Engineer: The target is 5-formyltetrahydrofolate cyclo-ligase from Thalassotalea.

Target sequence: MTPNTDLANRIQHLRQELRQKRRALTYAEQTAASHNLCRQLQKLSSEQRIENVAGYIAANGEISLAPYFHWCWQQQIQVYVPVLHPFSKGHLLFLSYSQHTPLTRNRYNLEEPVLDVSKVIAHRHIDLLLTPLLGFDCHGNRLGMGGGYYDRTLHACPNLQNRAIGVAHRCQQVEHLQPQPWDIPLKQIISA

Starting minibinder: MESPFLDIEEAKALIKINIKGVENYKKSVKDLDDLDEEEIRRWKRFIKQAKEYLKKLEEEEEEQ

Folding the sequences together gives this model.
């Protein structure tokens, strides 16, 4: 076993621990966190000229963006959510998302918009990208679920890196994450 | 205010990437029983939709 293999095993164990912590949050804790996050994002959005926000539909204990999305719609801020592209080697497509957007379930049983090319936002027009994560540290390093989709999207679109913000529950914070050479740290992570 | 959606060159690139992606996926699957034909059909419909979208954009540009 090489040192990189030992690091990979430690990261896998950390992911498991963080998933368990996230799953242990009660409905009341999840609800309070989602509203707290919404208040912080509203403040951020009011301080900047935000017209197009790319977020996600929360699953598997992820902190919910639903209260923030509702606020965005009231403010005429356009919301977009990802479709996982199994054939595009990890680039995310972001599609318009409203209360009336038809949804389907993908092969991972996760909700996503019905594919519609006329609703795909060009990455260069995303003003704010809200990135889910499994763990983070105080330096902006993050641990994802292992698919690398957000890192590859940020690598392909460097201008988006300055507009990306990680969002998480407070319990997802760890002391230290060892970044890999290809990891892109975020300038800001908002926890609730 | 500019449209936030794909322009002509971005639509062309999306079509090319998706066609190549479906082809590469088919080549990468060793056991045909593991081939996700439903996803292939979904993404082929998306490619067709994207070609129609591109044609609409090109027609709109010609009218200007």
């Amino acid at each position: 076993m090489t040192p990189n293999t030992d690091l990979a095993n430690r990261i896998q164990h950390l992911r498991q621990e963080l998933r368990q912590k996230r799953r242990a949050l009660t409905y009341a804790e999840q609800t309070a966190a989602s509203h707290n996050l919404c208040r912080q994002l509203q403040k951020l959005s009011s301080e900047q000229r935000i017209e197009n926000v790319a977020g996600y539909i929360a699953a598997n204990g992820e902190i919910s963006l639903a209260p923030y999305f509702h606020w965005c719609w009231q403010q005429q801020i356009q919301v977009y959510v990802p479709v996982l592209h199994p054939f595009s080697k990890g680039h995310l497509l972001f599609l318009s998302y409203s209360q009336h957007t038809p949804l389907t379930r993908n092969r991972y049983n996760l909700e996503e918009p019905v594919l519609d090319v006329s609703k795909v936002i060009a990455h260069r027009h995303i003003d704010l990208l809200l990135t889910p994560l499994l763990g983070f540290d105080c330096h902006g390093n993050r641990l994802g679920m292992g698919g690398g989709y957000y890192d590859r999207t940020l690598h392909a679109c460097p201008n988006l890196q300055n507009r990306a913000i990680g969002v998480a529950h407070r319990c997802q914070q760890v002391e230290h994450l060892q970044p890999q050479p290809w990891d892109i740290p975020l300038k800001q992570i908002i926890s609730a | 205010m500019e449209s936030p959606f794909l322009d002509i060159e971005e639509a062309k690139a999306l079509i090319k990437i998706n066609i190549k992606g479906v082809e590469n996926y088919k080549k990468s699957v060793k056991d045909l029983d593991d081939l996700d034909e439903e996803e292939i059909r979904r993404w082929k419909r998306f490619i067709k939709q994207a070609k129609e979208y591109l044609k609409k954009l090109e027609e709109e540009e010609e009218e200007q």

All structures and outcomes here come from computer prediction, and none is measured.

What happens in the first round, with S3D and P4R in the binder's N-terminal loop and E39Q in helix 2?

Analyst: The design is a much poorer predicted binder, so the start remains the baseline. Binder S3 loses its backbone hydrogen bond to target H125. P4 sat against target I121 and H125 and made a backbone hydrogen bond with A122, whereas arginine only grazes H125. Q39 gives up target F87 and R107. Both regions loosen, so no single substitution can be blamed.

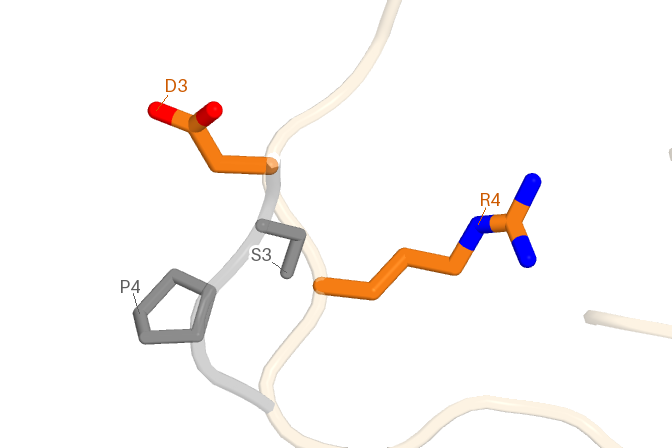
P4R and S3D with the old binder laid onto the new pose, old side chains gray and new ones orange; target residues, blue in these close-ups, are too distant to be drawn. These views use one predicted model apiece and draw its polar contacts as dashes; the description keeps to bonds found in a majority of the models.

Engineer: What about V22I, in helix 1?

Analyst: The predicted effect is positive, and this becomes the baseline. Both side chains rest on target F87, but isoleucine's extra carbon may fit the exposed ring better. Binder I17 also gains contact with target H91.

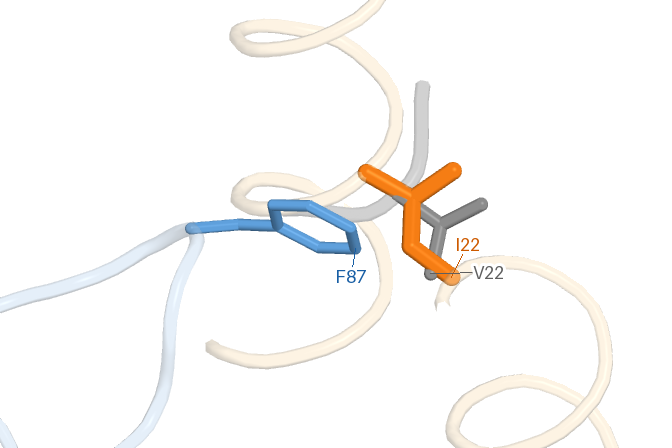
V22I beside target F87.

Engineer: How do G21Q and Y25H in helix 1 fare with R42G in helix 2?

Analyst: They are predicted to destabilize the complex severely and are dropped. Q21 reaches target F87, but H25 and binder I22 lose that ring. Glycine removes R42's salt bridge to target E112 and its contact with L115, and may weaken the helix too. Gains elsewhere, including a hydrogen bond from binder W43 to the backbone of target P86, evidently don't compensate.

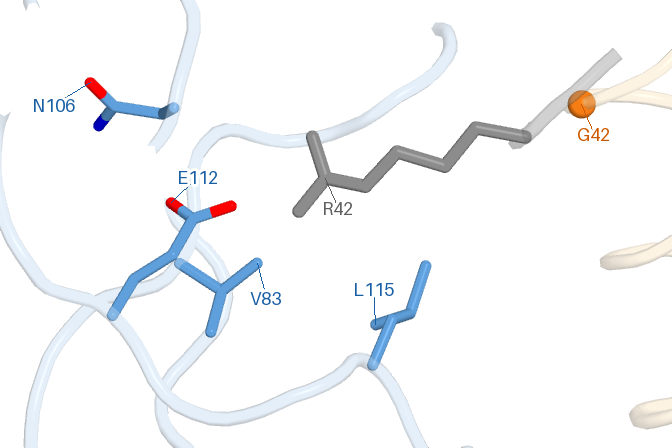
R42G with target V83, N106, E112 and L115.

Engineer: And F5V in the N-terminal loop, with G21Y and W43F in the helices?

Analyst: By the model, that design is far less likely to bind, and the baseline stands. Valine loses the contacts F5 made with target K119 and V120. Y21 finds target H85 and S88. F43 keeps target H85, P86 and L115 and adds F87, but misses V83 and L93. Shrinking two aromatic residues may strip away too much hydrophobic contact, though the bulky tyrosine could also contribute.

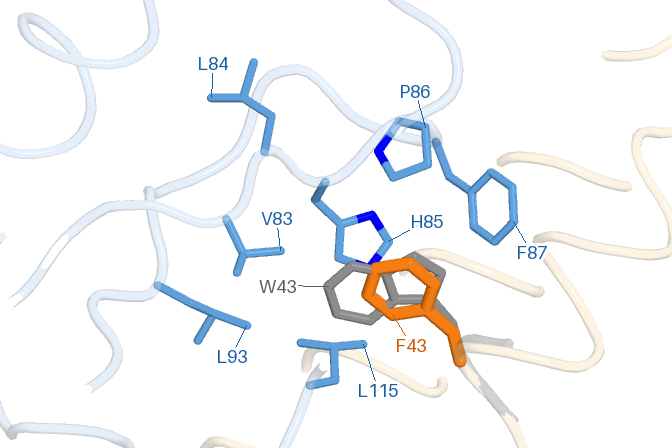
W43F with target V83, H85, P86, F87, L93 and L115.

Engineer: What comes of P4H, with I40M and Q49V in helix 2?

Analyst: The predicted effect is strongly negative, so none is kept. H4 retains proline's contacts and adds target N52, while M40 stays on target F87. The clear loss is at binder position 49, where glutamine lay against target D116 and V117 and hydrogen-bonded to the V117 backbone. Valine's side chain cannot make that bond. Losing proline's rigidity might matter as well.

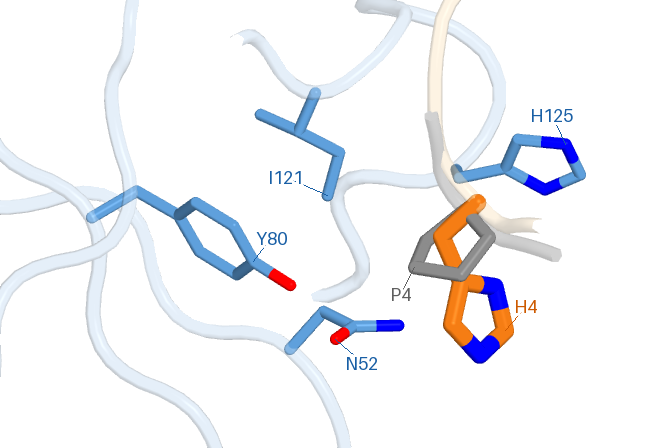
P4H with target N52, Y80, I121 and H125.

Engineer: What does L35I do, in the loop between the helices?

Analyst: Predicted binding is essentially unchanged, as is the baseline. Neither side chain makes lasting contact with the target, which fits a neutral exchange between similar residues.

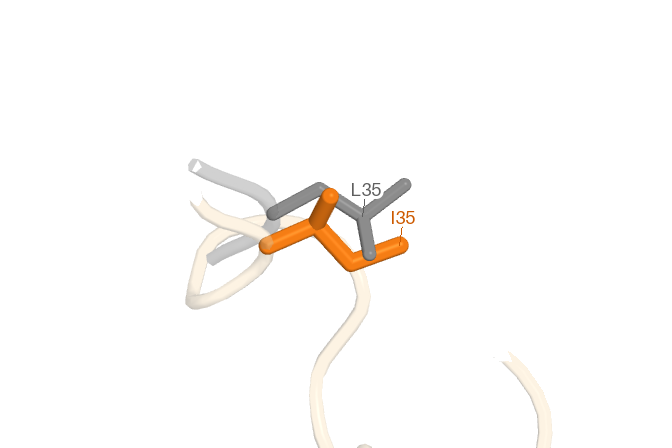
L35I, with no target residue near enough to be drawn.

Engineer: Suppose L35I comes with G21A in helix 1 and A50T in helix 2?

Analyst: That gives a better predicted binder, and all three enter the baseline. A21 settles against target F87, which glycine only brushed, and alanine generally favors a helix. T50 makes fuller contact with target V117, and binder E39 gains target P86. Since L35I alone was neutral, the small additions at 21 and 50 are the likelier causes, but their shares can't be separated.

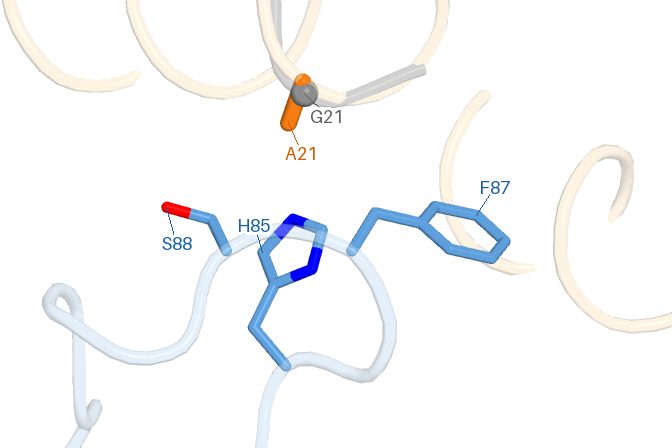
G21A with target H85, F87 and S88.

Engineer: How about L6A in the N-terminal loop, with L14D and E39Y in the helices?

Analyst: The design is much less likely to bind, by the model, and is set aside. It has no reliable predicted placement, so only the old contacts can guide us. Binder L6 lay on target V120 and A122, E39 on P86 and F87, and L14 just reached L93 and V117. Trimming one leucine and putting a charge beside that hydrophobic patch could each be costly.

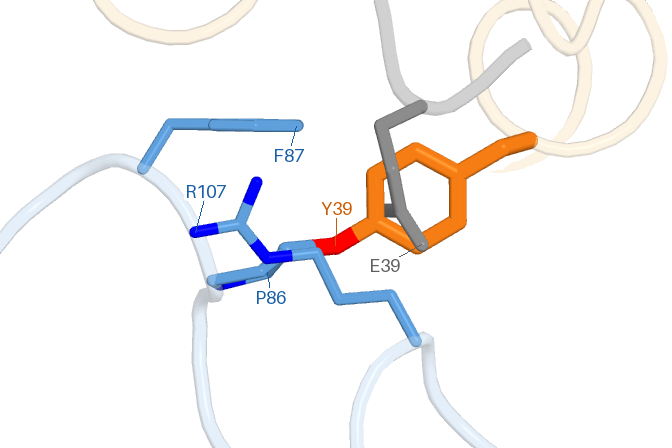
E39Y with target P86, F87 and R107.

Engineer: What about N18D alone, in helix 1?

Analyst: The predicted effect is neutral, and the baseline keeps asparagine. Aspartate has a similar shape and still hydrogen-bonds to target H85, so the added charge appears to be tolerated.

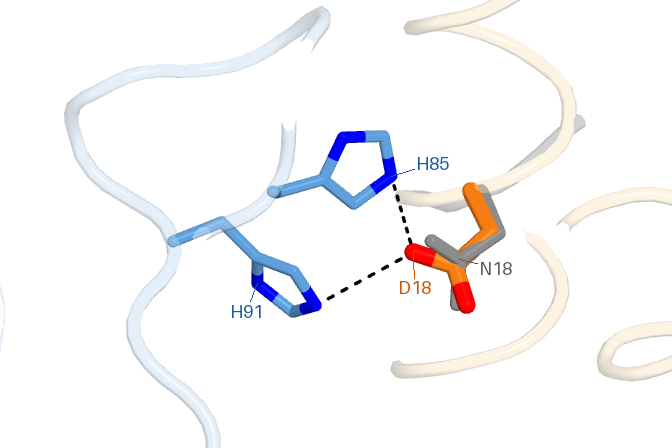
N18D with target H85 and H91.

Engineer: What happens with S3D, F5W and A21L?

Analyst: They are predicted to destabilize the complex and aren't carried forward. D3 again lacks the bond to target H125. W5 moves from target K119 and V120 to I121 and H125, and binder P4 loses its backbone bond to A122. L21 trades target F87 for H85, S88 and H91. The larger side chains find new partners, seemingly at the expense of the original fit.

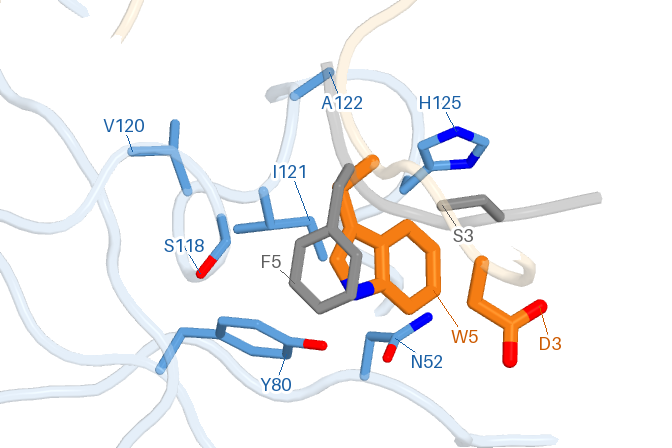
F5W and S3D with target S118, V120, I121, A122 and H125.

Engineer: And W43Y by itself, in helix 2?

Analyst: It is about as good a predicted binder as the baseline, which stays. Tyrosine keeps target H85, P86 and L115 but gives up V83 and L93. Binder A21 loses target F87, while binder L14 picks up L93, perhaps compensating. A smaller aromatic can evidently serve here, which cautions against blaming W43F alone for the earlier drop.

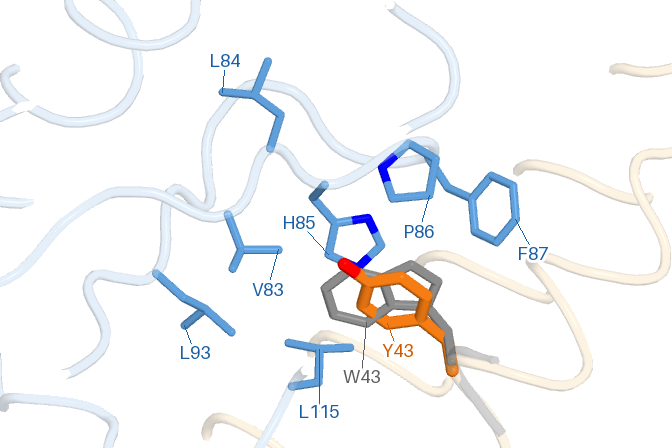
W43Y with target V83, H85, P86, F87, L93 and L115.

Engineer: What about E2L near the N-terminus, with F46I and Y53A in helix 2?

Analyst: The predicted effect is sharply negative, and they are discarded. The model cannot place this binder with confidence. In the baseline, binder F46 covers target L93, L115 and V117, Y53 lies against V117 and S118, and E2 forms a salt bridge with R124. Removing both rings plausibly undermines the helix's hydrophobic hold, though this round can't separate that from the lost charge.

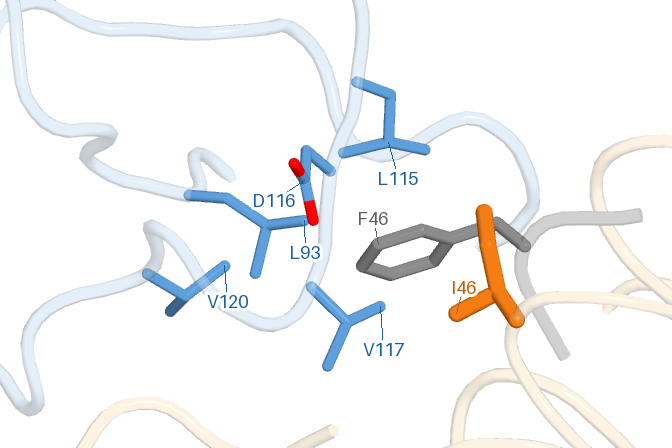
F46I with target L93, L115, D116, V117 and V120.

Engineer: How does I22Y do in helix 1?

Analyst: It makes a poorer predicted binder, so isoleucine stays. Tyrosine fails to hold target F87, and binder E39 loses target P86, although W43 gains F87. With valine making the contact and isoleucine doing better, the site seems to suit a compact branched side chain over a long aromatic one.

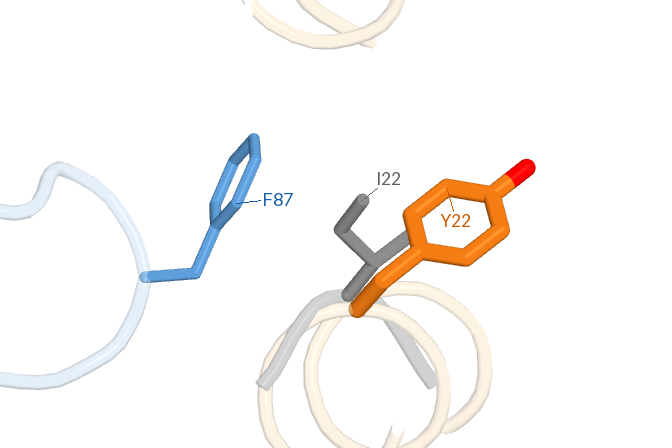
I22Y beside target F87.

Engineer: What follows from E10A and Y25M in helix 1, plus R42A?

Analyst: By the model, binding becomes far less likely, and the baseline holds. The alanines remove salt bridges to target R124 and E112, and M25 doesn't keep tyrosine's contact with target F87. Binder I17, N18 and I22 also lose their respective partners, target H91, H85 and F87. The same happened when Y25 and R42 were replaced together earlier, suggesting that one or both help position helix 1.

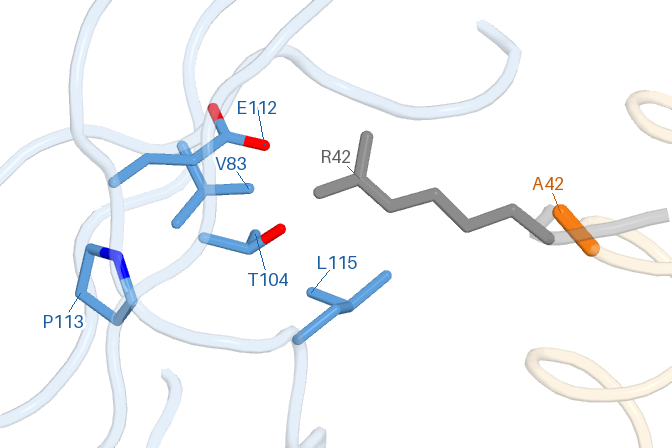
R42A with target V83, T104, E112, P113 and L115.

Engineer: What about D7N, in the N-terminal loop?

Analyst: The predicted stability of the complex hardly moves, and it isn't adopted. Neutral asparagine gives up the salt bridge and only skims target R124. Binder E2 and E10 also pair with that arginine in the baseline, which may make one acid dispensable.

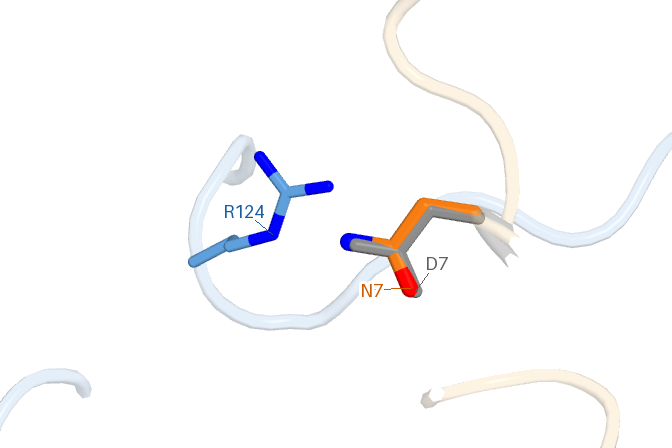
D7N beside target R124.

Engineer: And E2L on its own?

Analyst: The design is about equally likely to bind, by the model, so the baseline is unchanged. Leucine loses both the salt bridge to target R124 and the contact with H125, at no evident cost. That points to F46I, Y53A or both as the main trouble in the earlier combination.

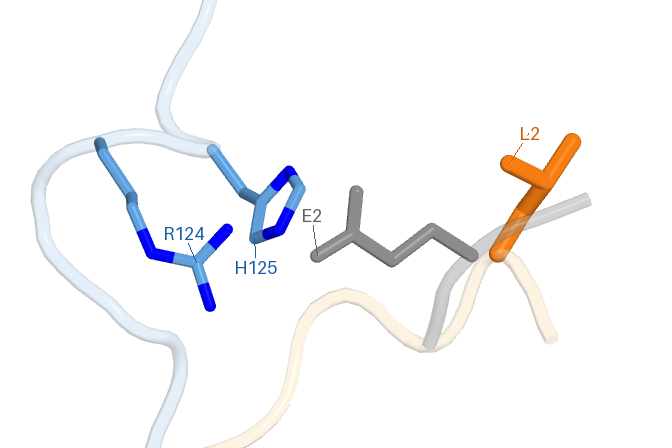
E2L with target R124 and H125.

Engineer: What does E39D do in helix 2?

Analyst: Its predicted effect is negligible, and glutamate stays. The shorter acid keeps target P86 and F87 and adds a salt bridge to R107. The contacts don't explain why this brings no gain, though exposed salt bridges often contribute little.

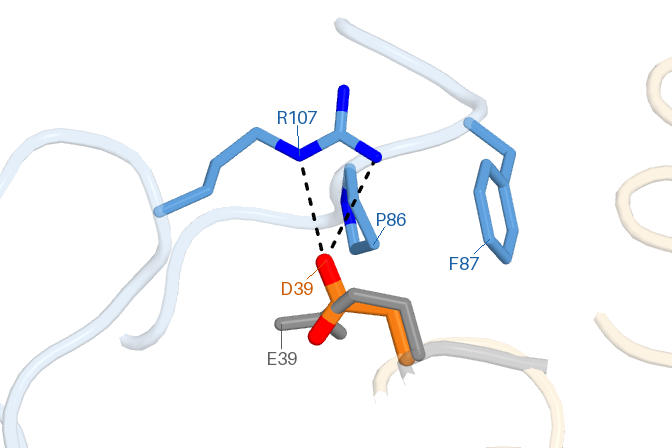
E39D with target P86, F87 and R107.

Engineer: How do S3E, F5I and L6M fare together in the N-terminal loop?

Analyst: They are predicted to destabilize the complex greatly and are rejected. E3 loses the bond to target H125, I5 exchanges target K119 for I121, and M6 keeps V120 but not A122. Binder P4 also loses its backbone bond to target A122. As in both rounds with S3D, an acid at position 3 accompanies the loss of the loop's backbone bonds, but it is never tested alone.

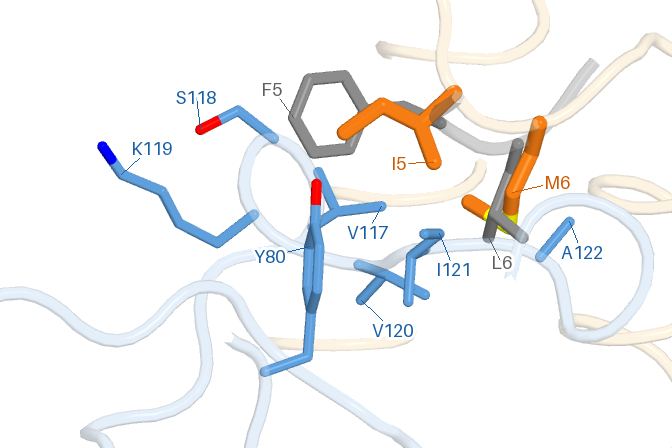
F5I and L6M with target K119, V120, I121 and A122.

Engineer: Which design comes out best overall?

Analyst: The one carrying G21A, V22I, L35I and A50T. It is a better predicted binder than the start, with a confidently modelled interface.

Final sequence: MESPFLDIEEAKALIKINIKAIENYKKSVKDLDDIDEEEIRRWKRFIKQTKEYLKKLEEEEEEQ

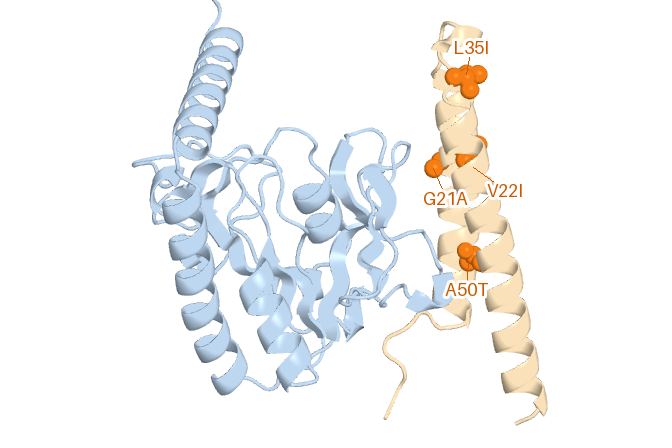
The whole final complex, with the target pale blue, the binder pale orange and side chains that differ from the start as orange spheres.

Engineer: So what does this target want from a binder?

Analyst: The predictions favor close hydrophobic contact around target F87, supplied by binder A21, I22, Y25 and I40. Isoleucine at 22 is the only gain traced to a single substitution, and tyrosine does worse there. Designs with residues larger than alanine at 21 all fare worse, though each carries other changes.

Along target L93, L115 and V117, the favored binder has tryptophan or tyrosine at 43, aromatic F46 and Y53, and a small threonine at 50. Q49 bonds to the target backbone, and R42 pairs with target E112. Against target K119 to H125, the predictions favor keeping the binder's S3, P4, F5 and L6 with their backbone hydrogen bonds. Apart from position 43, this evidence comes from combined substitutions.

There is more freedom in the binder's polar contacts: E2 or D7 can individually lose its charge, and aspartate is tolerated at 18 or 39. The predictions argue against reshaping the N-terminal loop, stripping the aromatic rings from helix 2, or replacing Y25 and R42 together.